Designing a nanobody against the gliding motility lipoprotein GldH

The target is GldH, a gliding motility lipoprotein from Bacteroidales, and the sequence used here may be just one domain of it. The site combines a patch of beta strands, bearing both hydrophobic and charged side chains, with a neighboring loop.

Target sequence: MKRMVSMKLRTTLLTGLTVILFAACDGRVVYDENKKVDSEKWDMNDKLFYEVDIRDTAAKYKVAVNVRNSTDYPYSNVYFFMNTILPDGSLTRRDTIECYLAYPDGTWKGKGSSKIKDNRFWIAKNVRFEQKGRYVFELYQATSDTLLKGIMDVGLHIEYQN

Starting binder, a 120-residue nanobody: QVQLQESGGGLVQAGGSLRLSCAASGSISDFWLVGWYRQAPGKQRELVAHSIYDILSSYADSVKGRFTISRDNAKNTVYLQMNSLKPEDTAVYYCNAKRVGDSGERLDYWGQGTQVTVSS

Modelled complex:
């Protein structure tokens, strides 16, 4: 004879526990996506876009740019322009971001192989997003080279600030 | 300077469809925002739909599921497909487009509007 009532009660309890566990596992990271660029000639007009859904306008966040560079990259630093397009369609003031890929002595800061280095640069901390909804972050290279060599991937990372 | 010209408005019965077009006199590929607004007599202009590049479209609650914004960058044209039209959709519809100029200035362009009238 089947005990349908006890099976439904256990299933409901397990479903509730599973939801809590999944929320705890994803609680800090809001967004992390990396995009490939043309590492032989990243044109300054070739923009990267990151769509981020922000639901908690009372929370504080921190924001990073991820950069994967080739060790053939000719400079110690890289510049980016970043704009943010708000859910209401308005565009923020353009930010200039400088990231140092190498120490002053020329050694690479990033981690990885002898040919490829991965970096994370925290560009903003203690940030609040005042509008609920989908934001678009627009990011492009801002060096003096119209066609930039040696950058392979660029990402955006957003997490809750403790 | 970019000029925007709307077309495709007119008189339509409730439940019908219309497709509005907004032809730009120049490239729209660098516009971070294109959108449609509407203004009924005696009311304020309201957002209907906007498109952030080719990435994300947003809609007013009153039109979600019935209207679709799109853009064709090759033709420098923005569209608004309007289905299941209701008398309350009657308004002048305006095309809007926004870009950043070569010196970093914010440039905001508007069409002259096209009338949409939905009869019961």
């Amino acid at each position: 004879m089947k005990r349908m009532v006890s099976m439904k009660l256990r299933t409901t309890l397990l479903t509730g526990l599973t939801v809590i566990l999944f929320a705890a596992c994803d609680g800090r990271v809001v967004y992390d996506e990396n995009k490939k660029v043309d590492s032989e000639k990243w044109d300054m007009n070739d923009k990267l876009f990151y769509e981020v859904d922000i639901r908690d306008t009372a929370a504080k966040y921190k924001v990073a740019v991820n950069v994967r560079n080739s060790t053939d990259y000719p400079y110690s630093n890289v510049y980016f322009f970043m704009n943010t397009i708000l859910p209401d369609g308005s565009l923020t003031r353009r930010d200039t971001i400088e990231c140092y890929l190498a120490y002053p002595d020329g050694t690479w800061k990033g981690k990885g192989s002898s040919k490829i280095k991965d970096n994370r640069f925290w560009i903003a901390k203690n940030v609040r997003f005042e509008q609920k909804g989908r934001y678009v972050f627009e990011l492009y290279q801002a060096t003096s080279d119209t066609l930039l060599k040696g950058i392979m991937d660029v990402g955006l990372h957003i997490e809750y600030q403790n | 300077q970019v000029q925007l010209q709307e077309s495709g408005g007119g008189l339509v019965q409730a439940g019908g469809s219309l497709r509005l077009s907004c032809a730009a006199s120049g490239s729209i590929s660098d516009f971070w925002l294109v959108g449609w607004y509407r203004q009924a007599p005696g009311k304020q202009r309201e957002l209907v739909a906007h498109s952030i590049y080719d990435i994300l479209s947003s809609y007013a609650d009153s039109v979600k599921g019935r209207f679709t914004i799109s853009r064709d960058n090759a033709k420098n044209t923005v569209y608004l497909q309007m289905n299941s039209l209701k008398p309350e959709d009657t308004a002048v519809y305006y095309c809007n487009a926004k870009r950043v100029g070569d010196s970093g200035e914010r440039l905001d362009y508007w069409g002259q509007g096209t009338q949409v009238t939905v009869s019961s």

Numbering runs sequentially along each chain and follows no antibody scheme. Every structure and outcome here is a computed view of the interface, with nothing measured in a lab.

At the start, the binder's CDR2 loop covers the strands with Ile52, Tyr53, Ile55 and Leu56. Trp32 and Leu33 in CDR1, His50 in CDR2 and Arg106 in CDR3 meet the target's loop. Each step makes one substitution in the current lead, meaning the best design so far, and only a predicted improvement is carried forward.

1. The Ser57→Asn variant's predicted grip on the target is about as tight as before. Neither side chain makes lasting contact with GldH from this CDR2 position, which may be why trading one small polar residue for another matters little. Ser57 stays.

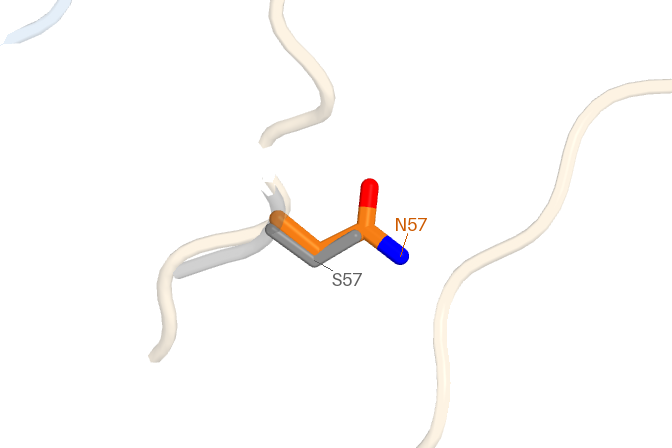
Ser57→Asn, with the old side chain in gray and the new in orange; target residues, blue in these close-ups, are too distant to appear here. Each close-up shows one of several predicted models, with close polar atoms joined by dashes; some don't hold up in repeat predictions, and the text doesn't count them.

2. For Tyr53→Ile, predicted binding is far lower. In CDR2, the tyrosine rests against the target's Phe49, Ile85 and Glu138 and hydrogen-bonds to that glutamate. Isoleucine has neither the ring nor the hydroxyl, and the variant cannot be placed reliably on the target. Either loss could be responsible, and Tyr53 stays.

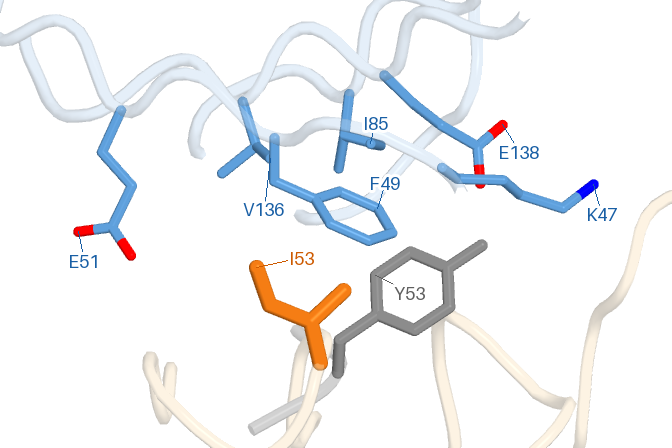
Tyr53→Ile, shown with target residues including Phe49, Ile85 and Glu138.

3. Modelled binding under Tyr53→Phe is severely impaired. Phenylalanine keeps the ring and lacks only the hydroxyl, yet no convincing bound arrangement emerges. This suggests that the hydrogen bond to the target's Glu138 is an important anchor. The substitution is dropped.

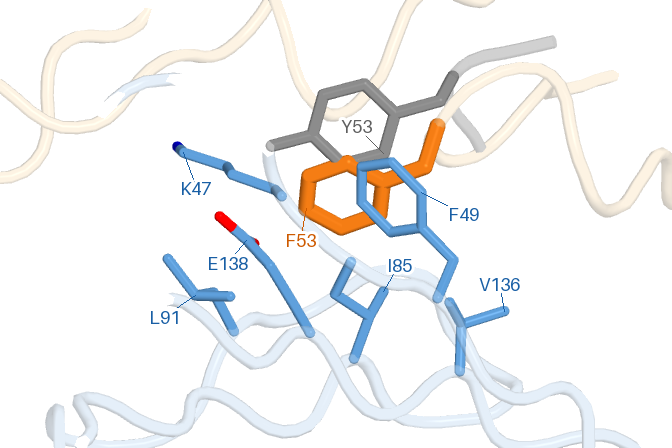
The Tyr53→Phe variant laid onto the earlier design's pose, near the target's Phe49, Ile85 and Glu138.

4. In the Ser58→Asn mutant, computed binding is enhanced. The CDR2 serine has no consistent partner, while the longer asparagine just grazes Pro87 in the target's loop. Its amide may bring polar groups within reach of the target, though so light a contact hardly explains the gain. Asn58 joins the current lead.

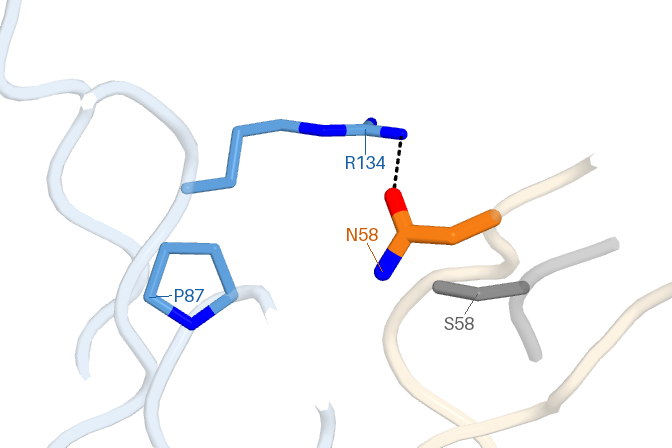
Ser58→Asn beside the target's Pro87 and Arg134.

5. Tyr53→Phe, now made alongside Asn58, brings a large loss in predicted affinity. The hydroxyl that bonds to the target's Glu138 is gone, and the binder's placement is again uncertain. Asn58 apparently cannot compensate, so the tyrosine remains.

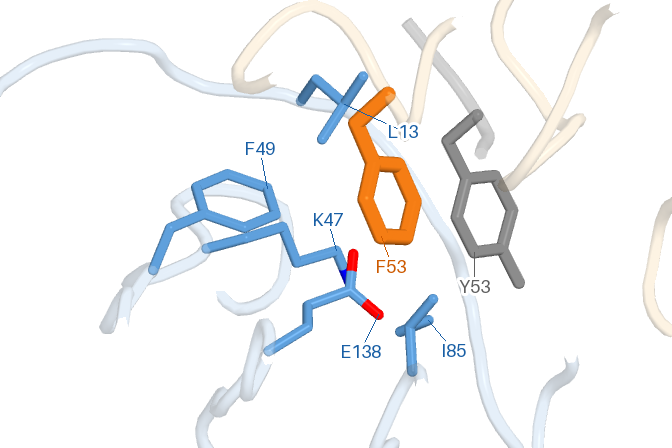
Tyr53→Phe with the target's Lys47, Phe49, Ile85 and Glu138.

6. The binder with Leu33→Pro is predicted to be a much weaker hit than the current lead. Leucine lies against Gly89 in the target's loop, whereas the proline variant has no dependable fit. Proline removes a backbone NH and restricts the chain, so it may distort CDR1 as well as give up that contact. Leu33 is retained.

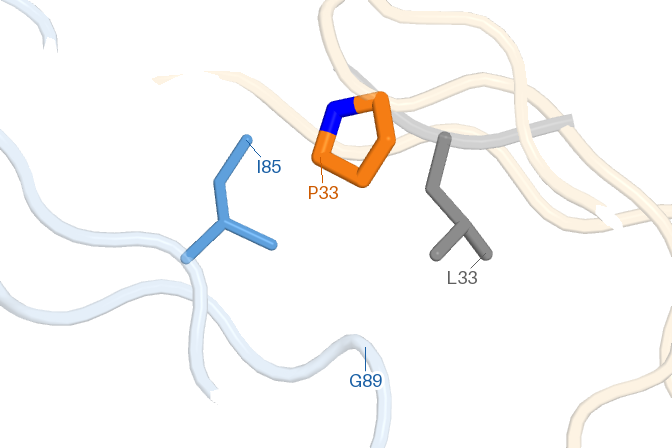
Leu33→Pro next to the target's Ile85 and Gly89.

7. The Ser57→Tyr variant's modelled grip is far looser than before. Serine has no stable target contact to lose, and the variant's docking is too uncertain to reveal a cause. Since asparagine is tolerated here, the bulky ring may crowd or reshape CDR2. Ser57 stays.

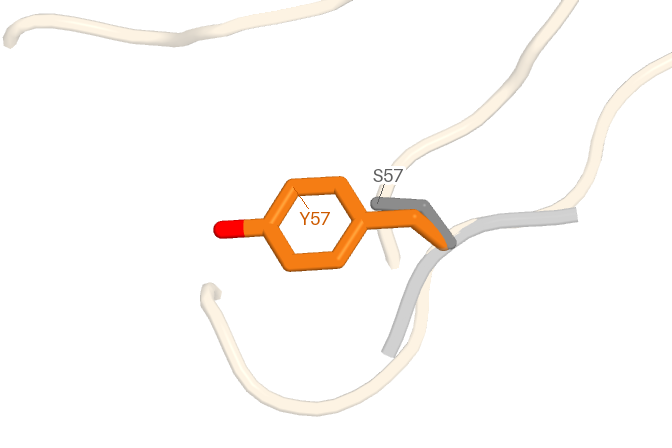
Ser57→Tyr, with no target residue near enough to draw.

8. For Ile55→Val, expected binding is roughly steady. Both CDR2 side chains sit against the target's Phe49, and valine also meets its Val136. A slightly smaller branched hydrocarbon seems to serve this hydrophobic patch equally well. With no clear gain, Ile55 is kept.

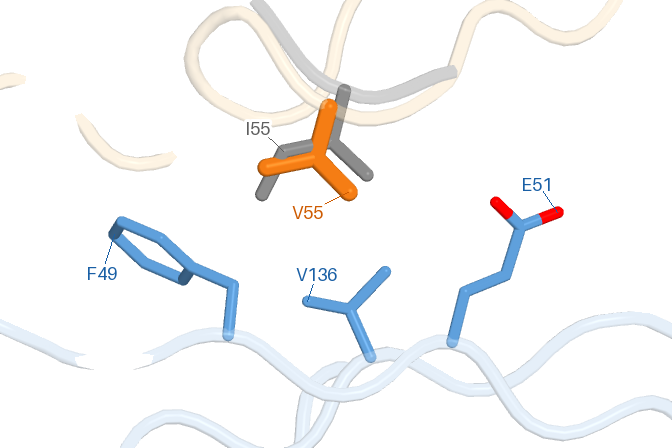
Ile55→Val among the target's Phe49, Glu51 and Val136.

9. Predicted binding under Leu56→Ile is essentially preserved. Either isomer contacts Glu51, Arg134 and Val136 on the target's strands. Elsewhere, binder Ile52 picks up target Gly89, binder Ile55 reaches target Glu51, and binder Asn58 hydrogen-bonds to the backbone of target Pro87. These additions bring no clear benefit, so Leu56 remains.

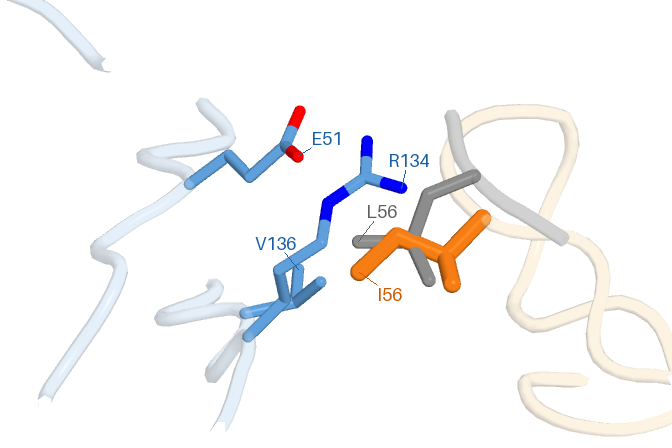
Leu56→Ile with the target's Glu51, Arg134 and Val136.

10. In the Trp32→Val mutant, computed binding is greatly enhanced. Tryptophan presses against the target's Ile85 and Leu91 and hydrogen-bonds to its Gly89 backbone. Valine keeps the hydrophobic contacts without that bond, and the binder shifts position. Its framework residue Tyr37 now hydrogen-bonds to the backbone of target Asp88 and Gly89, while its Leu33 moves from target Gly89 to Ile85. Binder His50 leaves target Asp88, and binder Tyr53 leaves target Ile85. The smaller side chain plausibly lets the whole nanobody settle into a better fit. Val32 joins Asn58 in the current lead.

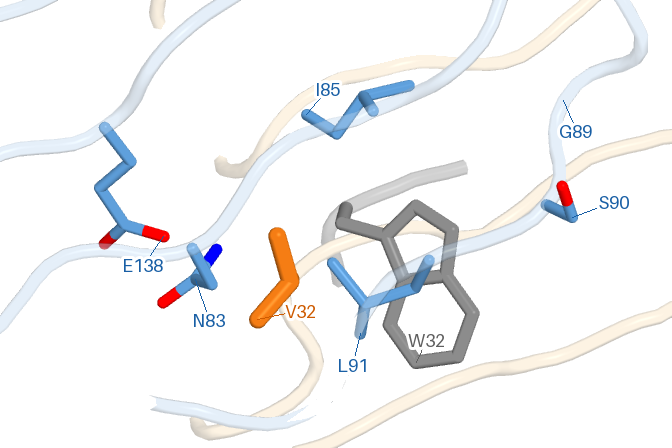
Trp32→Val, shown with target residues including Ile85, Gly89 and Leu91.

11. Ser103→Asn gives no real change in predicted affinity. This CDR3 serine only brushes the target's Arg94, while the asparagine variant makes a backbone hydrogen bond to the target's Arg93. A bond through the main chain needs no particular side chain, which may explain the tie. Ser103 is kept.

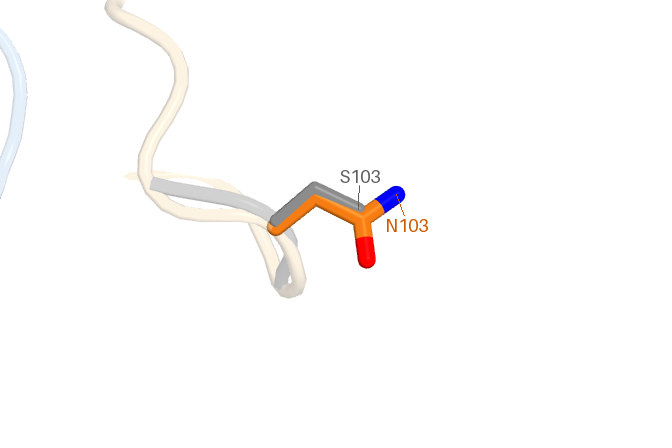
Ser103→Asn, with no target residue drawn.

12. The binder with Arg99→Ile is modelled as a weaker hit than the current lead. Both residues merely skim the target's Leu91 from CDR3, but the binder's Val32 and Ile52 lose contact with target Ile85, and its Arg106 with target Leu91. Arg99 may therefore support the interface indirectly, and it stays.

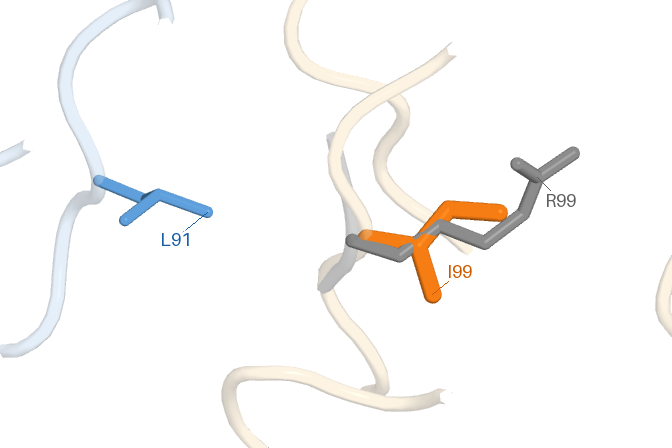
Arg99→Ile near the target's Leu91.

13. The Arg106→Asn variant's predicted grip is much the same as before. In the current lead, arginine lies along the target's Leu91, Thr92 and Arg93. Asparagine reaches only Leu91 but hydrogen-bonds to its backbone, while binder Val32 loses touch with target Ile85. The new bond may offset the lost packing. The current lead is unchanged.

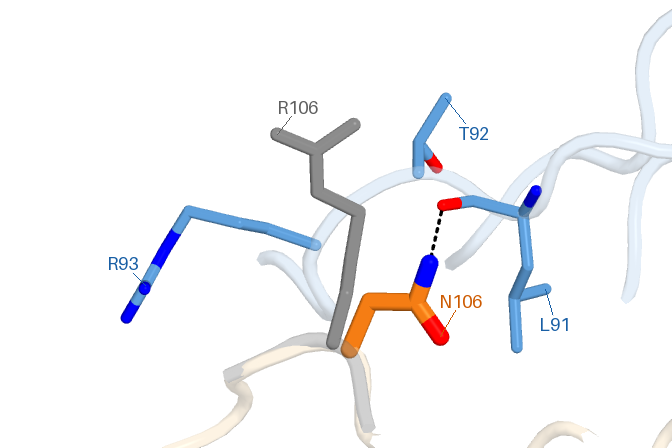
Arg106→Asn beside the target's Leu91, Thr92 and Arg93.

14. For Ile55→Met, computed binding is about level. Flexible methionine leans on the target's Phe49, as isoleucine does. Together with the valine result, this suggests that a hydrophobic side chain can vary in shape here. Ile55 remains.

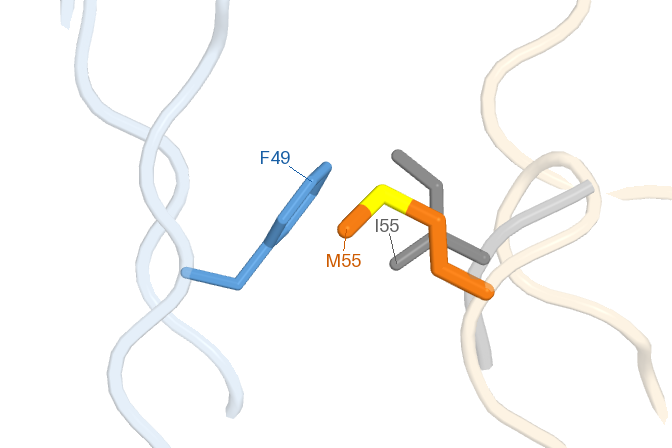
Ile55→Met next to the target's Phe49.

15. Expected binding under Arg106→Tyr is impaired. Tyrosine keeps the contact with the target's Leu91 but gives up its Thr92 and Arg93. Unlike asparagine, it adds no backbone hydrogen bond in return, which may account for the difference. The substitution is dropped.

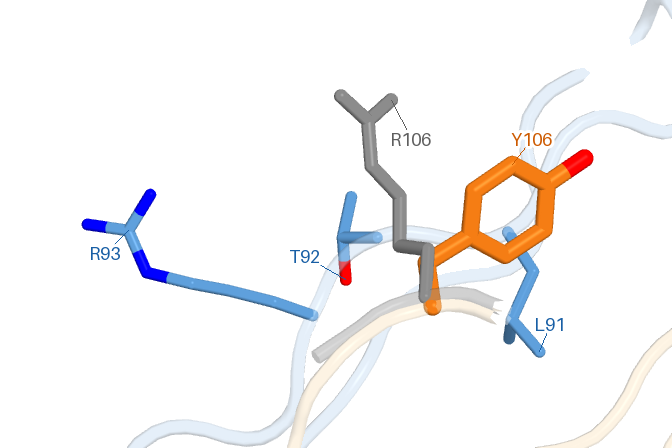
Arg106→Tyr with the target's Leu91, Thr92 and Arg93.

16. Tyr53→Phe, made in the lead carrying Val32 and Asn58, brings a large loss in modelled affinity. Both rings rest against the target's Lys47 and Phe49, but only tyrosine hydrogen-bonds to its Glu138. Because the packing survives, this is more direct evidence that the hydroxyl matters, as a donor to the charged carboxylate. Tyr53 stays.

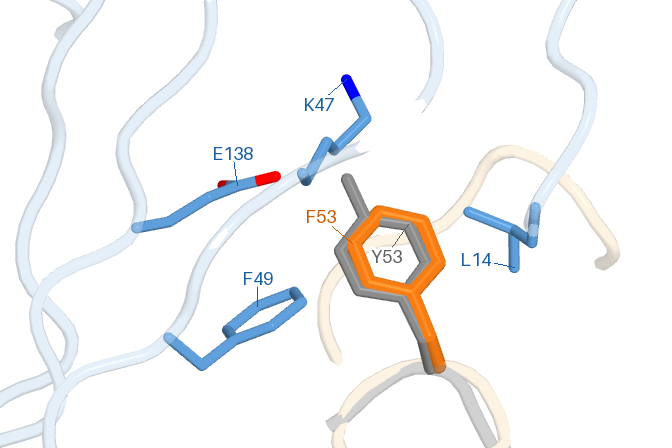
Tyr53→Phe, with the old binder laid onto the new pose, near the target's Lys47, Phe49 and Glu138.

17. The binder with Arg106→Pro is predicted to be a stronger hit than the current lead. Proline touches the same target residues as arginine, namely Leu91, Thr92 and Arg93, so the contacts alone do not explain the gain. Its rigid ring may hold CDR3 in a suitable shape, leaving less flexibility to lose on binding. Pro106 is carried forward.

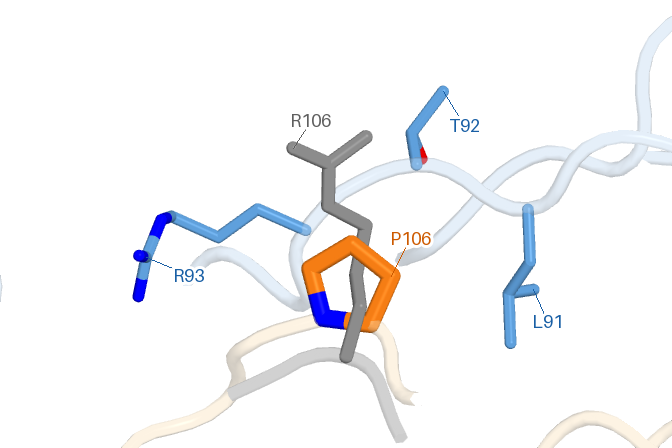
Arg106→Pro, with the old binder laid onto the new pose, beside the target's Leu91, Thr92 and Arg93.

The best design overall combines Trp32→Val, Ser58→Asn and Arg106→Pro. It is predicted to bind far better than the starting nanobody, and its interface is modelled with confidence.

Final sequence: QVQLQESGGGLVQAGGSLRLSCAASGSISDFVLVGWYRQAPGKQRELVAHSIYDILSNYADSVKGRFTISRDNAKNTVYLQMNSLKPEDTAVYYCNAKRVGDSGEPLDYWGQGTQVTVSS

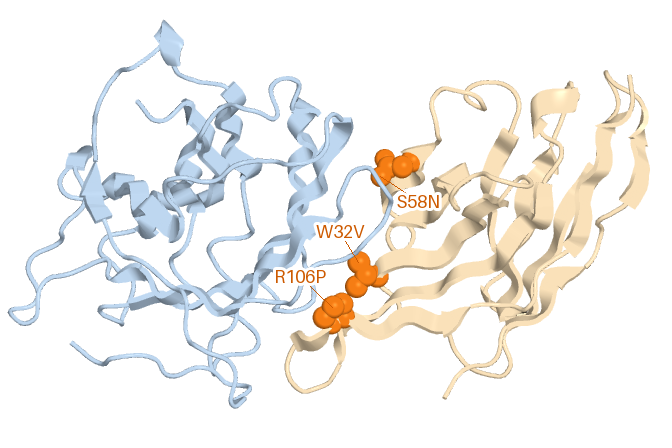
The whole final complex, with the target in pale blue, the binder in pale orange and the side chains that differ from the start as orange spheres.

On GldH's strands, the predictions favor a polar anchor with hydrophobic neighbors. Binder Tyr53 hydrogen-bonds to target Glu138, while binder Ile52, Ile55 and Leu56 gather around target Phe49, with Ile52 also covering target Ile85 and Val136. Position 55 accepts valine or methionine, and position 56 accepts isoleucine. Asparagine is preferred to serine at 58, where it hydrogen-bonds to target Arg134 in the final model.

Along the target's loop, the predictions favor compact side chains and bonds to the backbone. Binder Val32 and Pro106 both meet target Leu91, and binder Tyr37 bonds to the main chain of target Asp88 and Gly89. The binder's own backbone at Ser103 and Gly104 bonds to target Arg93 and Arg94, respectively.

The predictions argue most consistently against removing the hydroxyl at binder position 53. They also strongly disfavor proline at 33 and tyrosine at 57, and less severely isoleucine at 99 and tyrosine at 106.